# Reworking a helical minibinder against bacterial proteic killer suppression protein

The starting design is a 92-residue minibinder that lays two helices against a largely helical surface of its target, the bacterial proteic killer suppression protein.

Target sequence: MEVEFKNKKLQKCYEIHSKGVREFGDVVASKYILRINTIMAASNIDELNRMPVIRCHPLHGNREGQYAINLTGQMRLIFTLDGDKLQIAKIEEVSKHYDG

Starting design: DEEELEEEEEELEKLFDKILMIFYKFYRSILEKALEKLDEEAEEEGDDEEERRRRRRRIIKKMRKGYIRKHRIIMQLQFAVFELLRELFEEQ

This is the structural model for those sequences.
């Protein structure tokens, strides 16, 4: 899939590992890069959903239209899909889990 | 036991993340050397700043595409290993 970023900070954290470390810490920064590479490697959202190790899942309620991939037990990667026929993943944020 | 299987899958996930980071760091090293060589060639030829930016973007895009294909191969291996682990747990 093609990947876009909500803002330049998120893009720089993907492109420059040390910036990600300053922003998220070492473990989250490494997983952020790896999971974005996984999104790029996938053909579509259905392929991501079939990868149970990735734990990709849609969000609901006020986050309808967003997807989450776990980075750590406490942190997740939030993205949206853009385009009617071609799937472009837009990286929105790295956020904390709520309880559960 | 389902909980035991989940613990082993977490350990394998950590192992594969380490493998992926090793390959990614190696790819980054190769990309950085390619960009250094490109910059040296552009300076010798007197290329302007806009032309340098276009060449850099082109190389970055090309090498990223090639690396993502390899990343996919490693993910397919990871999936196959997880399938085998589940099969072993079910056979007991």
């Amino acid at each position: 899939m093609e990947v876009e970023f909500k803002n330049k900070k998120l893009q720089k954290c993907y492109e420059i590992h040390s910036k990600g470390v300053r922003e998220f810490g070492d473990v989250v920064a490494s997983k952020y890069i790896l999971r974005i590479n996984t999104i790029m490697a996938a053909s579509n959202i259905d392929e991501l959903n079939r990868m149970p190790v990735i734990r990709c899942h849609p969000l609901h309620g006020n986050r309808e239209g967003q997807y989450a991939i776990n980075l750590t037990g406490q942190m997740r990667l939030i993205f949206t899909l853009d385009g009617d026929k071609l799937q472009i993943a837009k990286i929105e944020e790295v956020s904390k889990h709520y309880d559960g | 036991d389902e909980e035991e299987l989940e613990e082993e899958e977490e350990e394998l996930e950590k192992l594969f993340d380490k493998i992926l980071m090793i390959f990614y760091k190696f790819y980054r090293s190769i990309l950085e050397k390619a960009l250094e060589k490109l910059d040296e060639e552009a300076e010798e030829e007197g290329d302007d700043e806009e032309e340098r930016r276009r060449r850099r973007r082109r190389i970055i895009k090309k090498m990223r595409k090639g690396y993502i294909r390899k990343h996919r191969i490693i993910m397919q291996l990871q999936f196959a290993v997880f399938e085998l682990l589940r099969e072993l747990f079910e056979e007991q």

On binder helix 1, E13 and D17 form salt bridges with basic target residues, while L20, M21 and Y24 cover the patch around target I33 and L34. On helix 2, I68 and H71 sit against target N37 and its neighbors, and R72 pairs with target E47. All structures and outcomes here are computed rather than measured, so they may be mistaken.

## Round 1: R to F at position 64, R to H at position 86

Binder R64 rests on target M40, and R86 has no lasting contact. One would expect this variant to bind about as tightly as the running best, still the starting design. F64 also rests on target M40 and H86 stays free, which probably explains the tie.

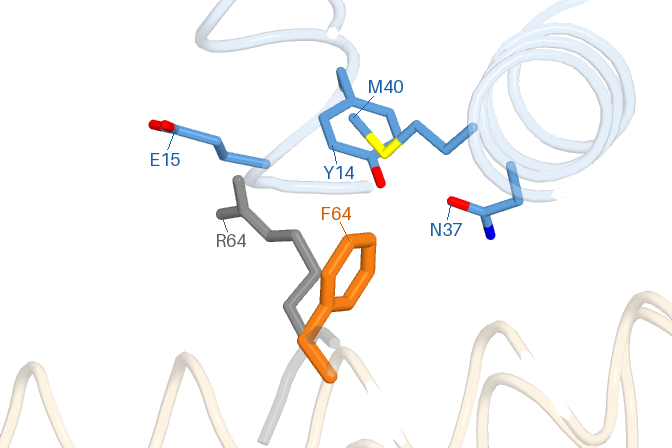
R to F at position 64 near target Y14 and M40, with the old side chain gray, the new one orange and target residues blue. Only one of the repeated predictions is pictured each time, with dashes for its possible hydrogen bonds; the description keeps to bonds found in a majority of the models.

## Round 2: M to P at position 21, Y to G at position 24

Binder M21 lies against target S30 and L34, and Y24 against target I33. These replacements are expected to weaken binding greatly. Neither new residue holds a contact, and the binder shifts. Proline and glycine also tend to destabilize helices, which may compound the lost packing.

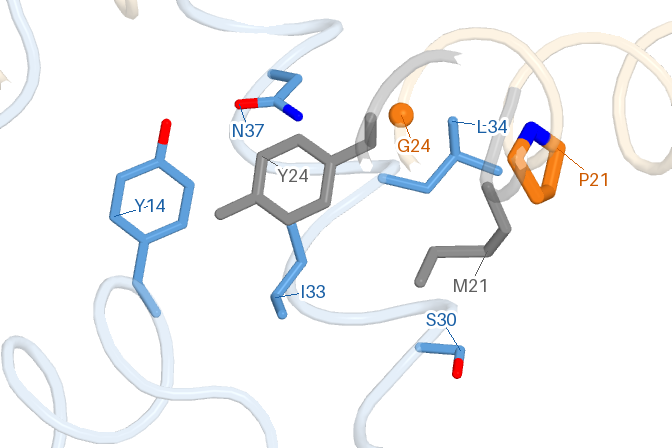
M to P at position 21 and Y to G at position 24, with target S30, I33 and L34.

## Round 3: Y to F at position 67

Binder Y67 only grazes target N37. Relative to the running best, the variant is predicted to bind about the same. F67 grazes the same residue, suggesting that the hydroxyl adds little.

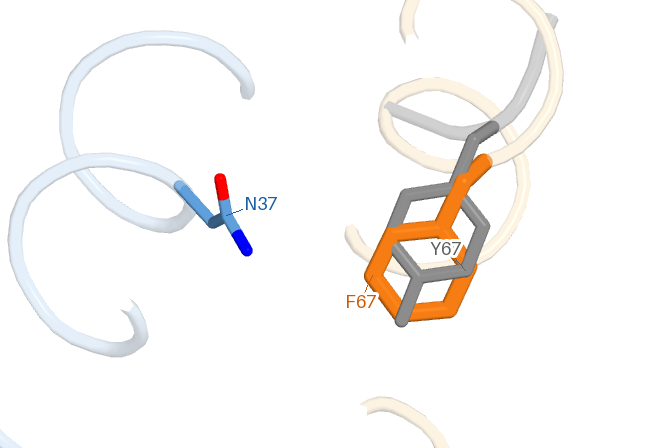
Y to F at position 67, beside target N37.

## Round 4: I to L at position 68

Binder I68 nestles among target N37, M40 and A41. Predicted affinity stays about the same. Leucine keeps those contacts, so the site seems to accept either branching pattern at this size.

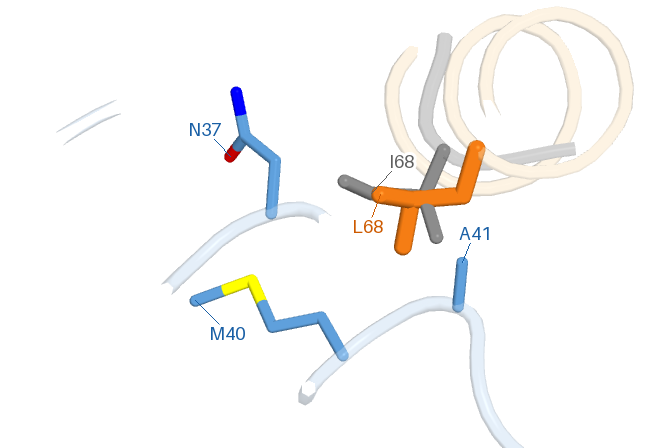
I to L at position 68, with target N37, M40 and A41.

## Round 5: M to K at position 75

Binder M75 lightly touches target T38 and M51. The modelled effect on binding is negative. K75 brushes target T38 and I54 without forming a salt bridge, so it probably brings an unpaired charge into fairly nonpolar surroundings.

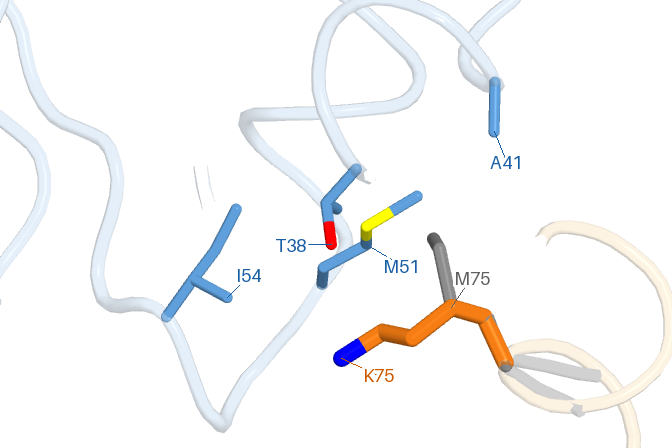
M to K at position 75, with target T38, M51 and I54.

## Round 6: I to R at position 60, E to D at position 83

Neither I60 nor E83 of the binder engages the target consistently. There is reason to expect that these replacements make binding stronger, and the variant becomes the running best. R60 hydrogen bonds to the backbone of target E15, and D83 forms a salt bridge with target R50. These links at opposite ends of the interface plausibly help, though their shares cannot be separated.

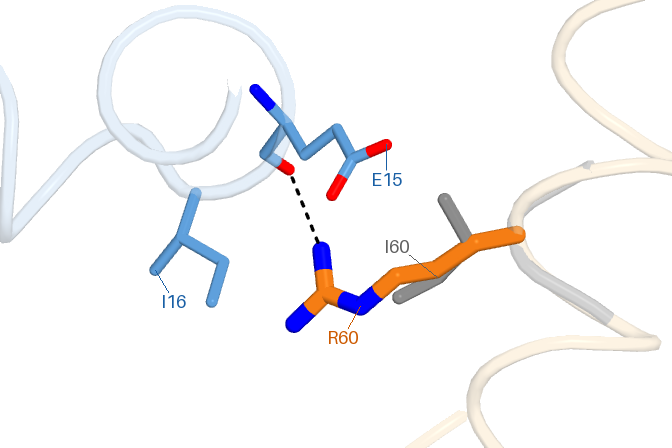
I to R at position 60 near target E15 and I16, with the old binder laid onto the new pose.

## Round 7: I to H at position 68, M to N at position 75

Binder I68 contacts target N37, M40 and A41, while M75 now fits against target T38, A41, A42 and M51. One would expect this variant to bind far more weakly than the running best. H68 loses target N37, N75 merely skims target T38, and the binder moves. Polar side chains seem poor substitutes for this hydrophobic packing.

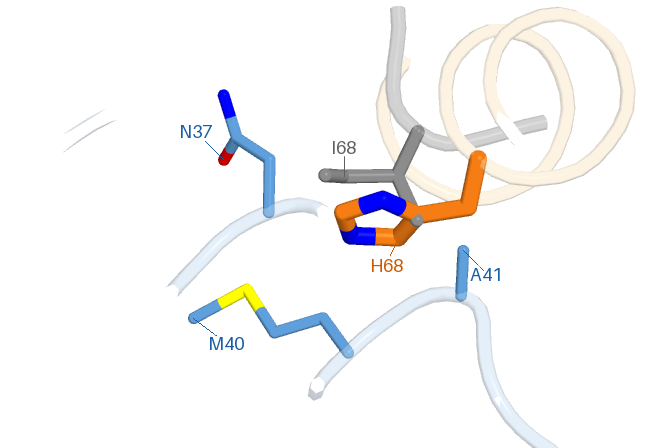
I to H at position 68, with target N37, M40 and A41.

## Round 8: L to I at position 20

Binder L20 now only brushes target L34 and M51. The replacement is expected to weaken binding. I20 settles against target L34, but binder M21 loses its contact there. Branching close to the backbone may disturb the neighboring fit.

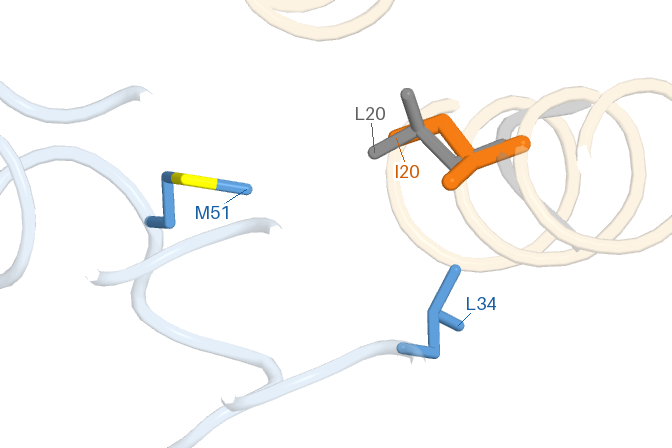
L to I at position 20, with target L34 and M51.

## Round 9: R to I at position 72

Binder R72 leans on target A41, hydrogen bonds to its backbone and to target S43, and pairs with target E47. Relative to the running best, the variant is predicted to bind much worse. I72 keeps only the packing against target A41, so the lost polar network is the likely cause.

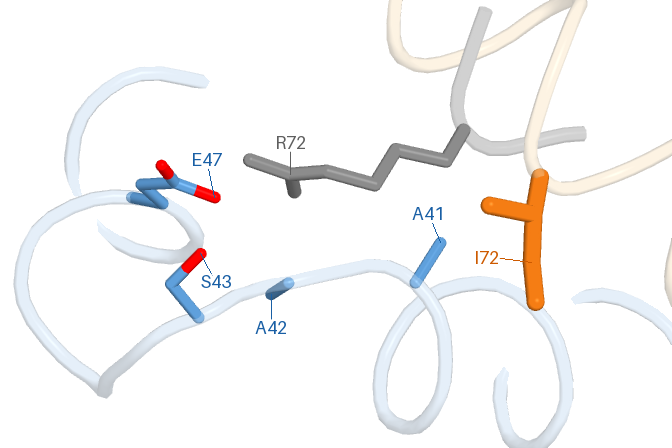
R to I at position 72, with target A41, S43 and E47.

## Round 10: R to E at position 64, F to Q at position 79

Binder R64 now touches target Y14, and F79 spans target E47, R50 and M51. Predicted affinity is essentially unchanged. In a shifted pose, E64 meets target M40, while Q79 contacts target M51 and V53 and hydrogen bonds to the latter's backbone. That bond may offset losing the ring.

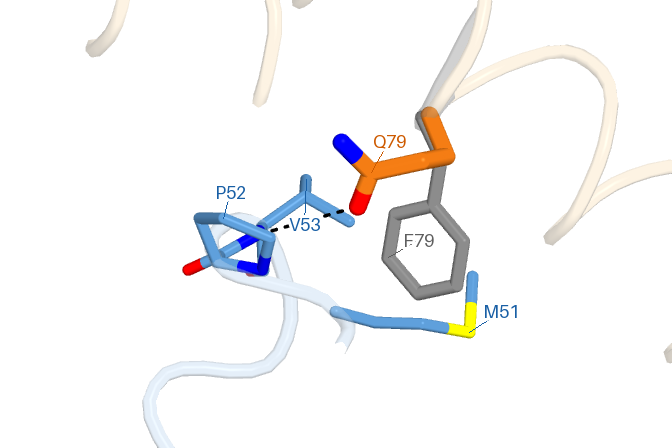
F to Q at position 79 near target M51 and V53, with the old binder laid onto the new pose.

## Round 11: E to F at position 13

Binder E13 now rests against target P52. The computed effect on binding is roughly neutral. F13 spreads across target R50, M51 and P52, and the contacts do not explain why this brings no gain.

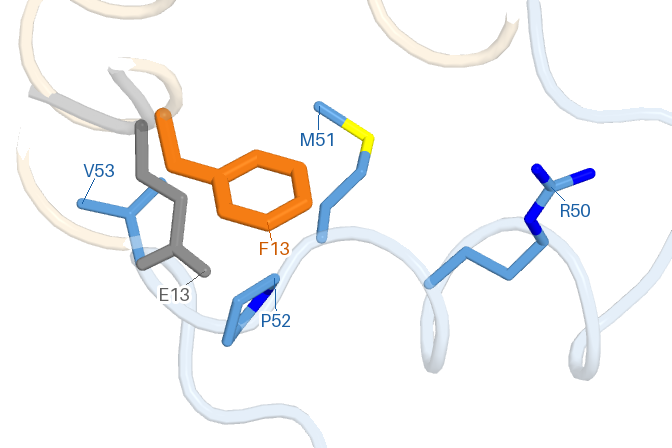
E to F at position 13, with target R50, M51 and P52.

## Round 12: R to L at position 28, I to V at position 68

Binder R28 touches and hydrogen bonds to target H17, and I68 contacts target N37, M40 and A41. There is reason to expect weaker binding. L28 still touches target H17 but cannot form the bond, and the smaller V68 reaches only target M40. Either loss could be responsible.

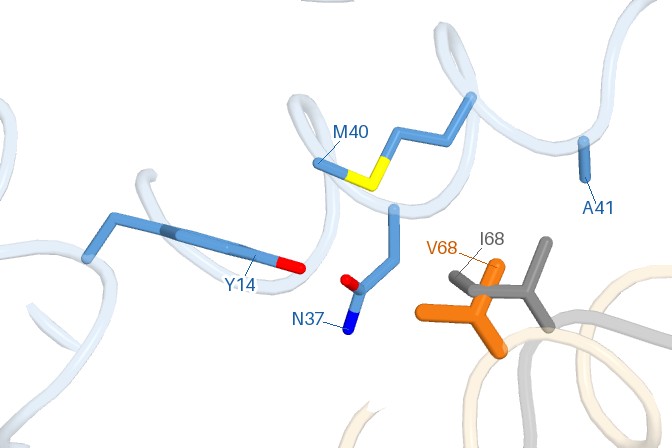
I to V at position 68, with target N37, M40 and A41.

## Round 13: M to D at position 21

Binder M21 stretches across target S30, K31 and L34. One would expect the variant to bind more weakly than the running best. D21 just grazes target S30. Aspartate is probably too short and polar to cover this patch, and it gains no salt bridge with target K31.

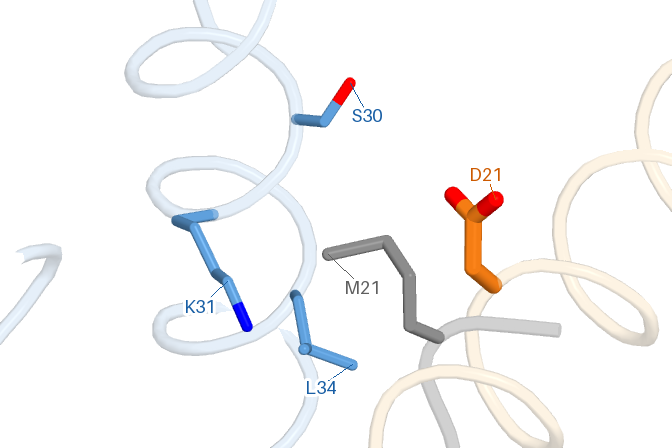
M to D at position 21, with target S30, K31 and L34.

## Round 14: F to I at position 79

Binder F79 lies across target E47, R50 and M51. The replacement is expected to weaken binding sharply. I79 retains only target M51. A likely reading is that isoleucine lacks both the ring's reach and the hydrogen bond that glutamine offers.

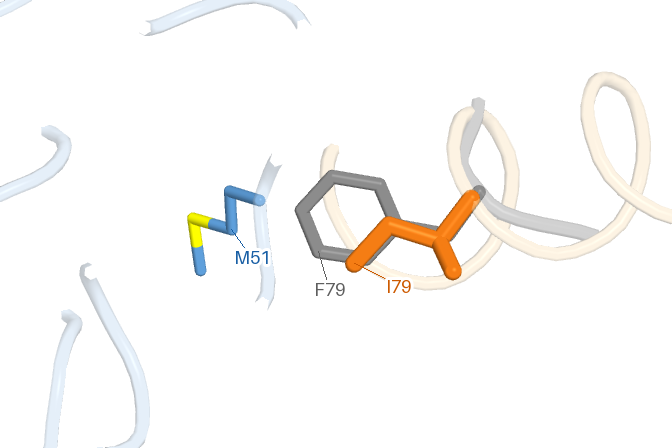
F to I at position 79 near target M51, with the old binder laid onto the new pose.

## Round 15: E to S at position 13

Binder E13 touches target P52. Relative to the running best, this variant is predicted to bind better, and it takes over that role. S13 fits against target P52 and V53 and hydrogen bonds to the V53 backbone. Binder E10 gains a salt bridge with target R55, and the backbone of binder F79 bonds to target R50. The small side chain may allow a closer fit.

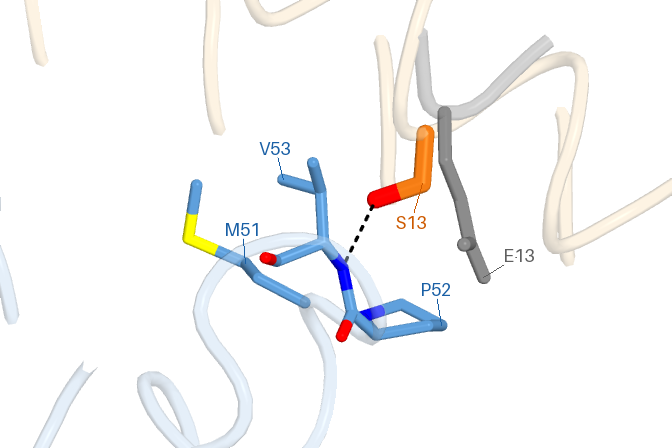
E to S at position 13, with target P52 and V53.

## Round 16: S to E at position 13, R to H at position 64

Binder S13 engages target P52 and V53, and R64 touches target Y14. Predicted affinity drops steeply. E13 touches target V53 without the backbone bond, and binder E10 loses its salt bridge. H64 bonds to target Y14 and meets target M40. Undoing the serine probably explains part of the drop, but histidine may contribute.

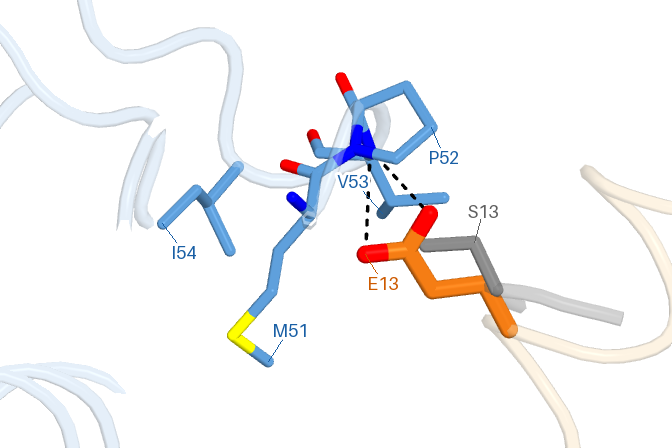
S to E at position 13, with target P52 and V53.

## Round 17: R to D at position 28, M to S at position 75

Binder R28 hydrogen bonds to target H17 and S30, and M75 fills the space by target T38, A41, A42 and M51. The modelled effect on binding is negative. D28 holds no contact and S75 scarcely reaches target M51, so both appear too short.

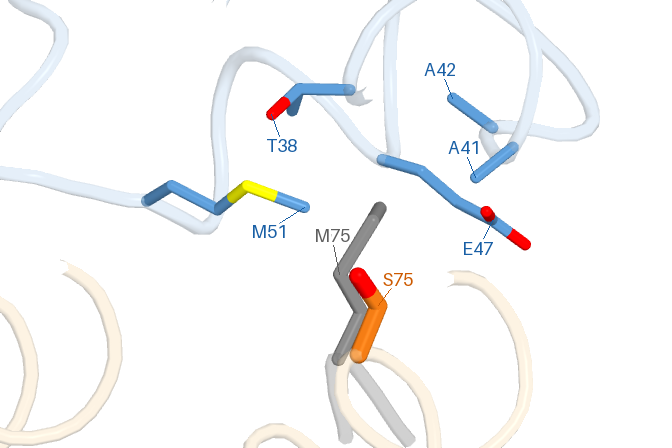
M to S at position 75, with target T38, A41, A42 and M51.

## The final design

The overall best comes from round 15 and is predicted to bind far better than the start. It carries I to R at position 60, E to D at position 83 and E to S at position 13.

Final sequence: DEEELEEEEEELSKLFDKILMIFYKFYRSILEKALEKLDEEAEEEGDDEEERRRRRRRIRKKMRKGYIRKHRIIMQLQFAVFDLLRELFEEQ

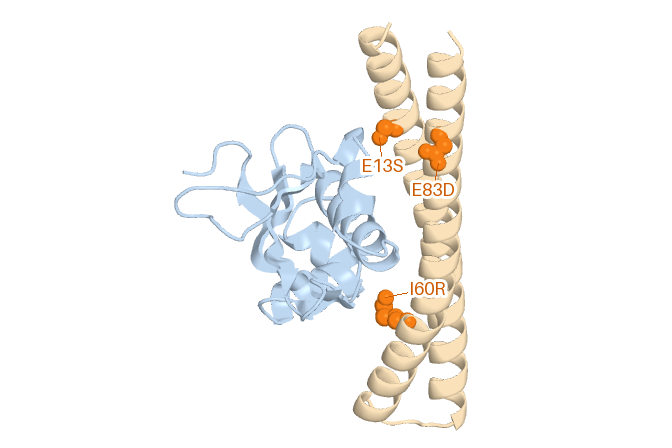
The final complex, with the target pale blue, the binder pale orange and side chains that differ from the start as orange spheres.

## What this target wants from a binder

The predictions favor hydrophobic side chains with enough reach: methionine at binder position 21 over target L34, isoleucine or leucine at 68 by target M40, methionine at 75 between target T38 and M51, and phenylalanine at 79 across target R50 and M51. Glutamine at 79 is tolerated, at least alongside glutamate at 64.

Among polar contacts, they favor binder R72 reaching target S43 and E47, a small hydrogen-bonding serine at 13 beside target V53, and the pair R60 and D83 engaging target E15 and R50. Binder D17 pairs with target K31 and R35, though no replacement tests its value.

They disfavor aspartate at binder position 21, lysine at 75, and isoleucine at 20, 72 or 79. Paired replacements also caution, less specifically, against helix breakers at 21 and 24, shorter side chains at 28, and smaller or more polar ones at 68 and 75.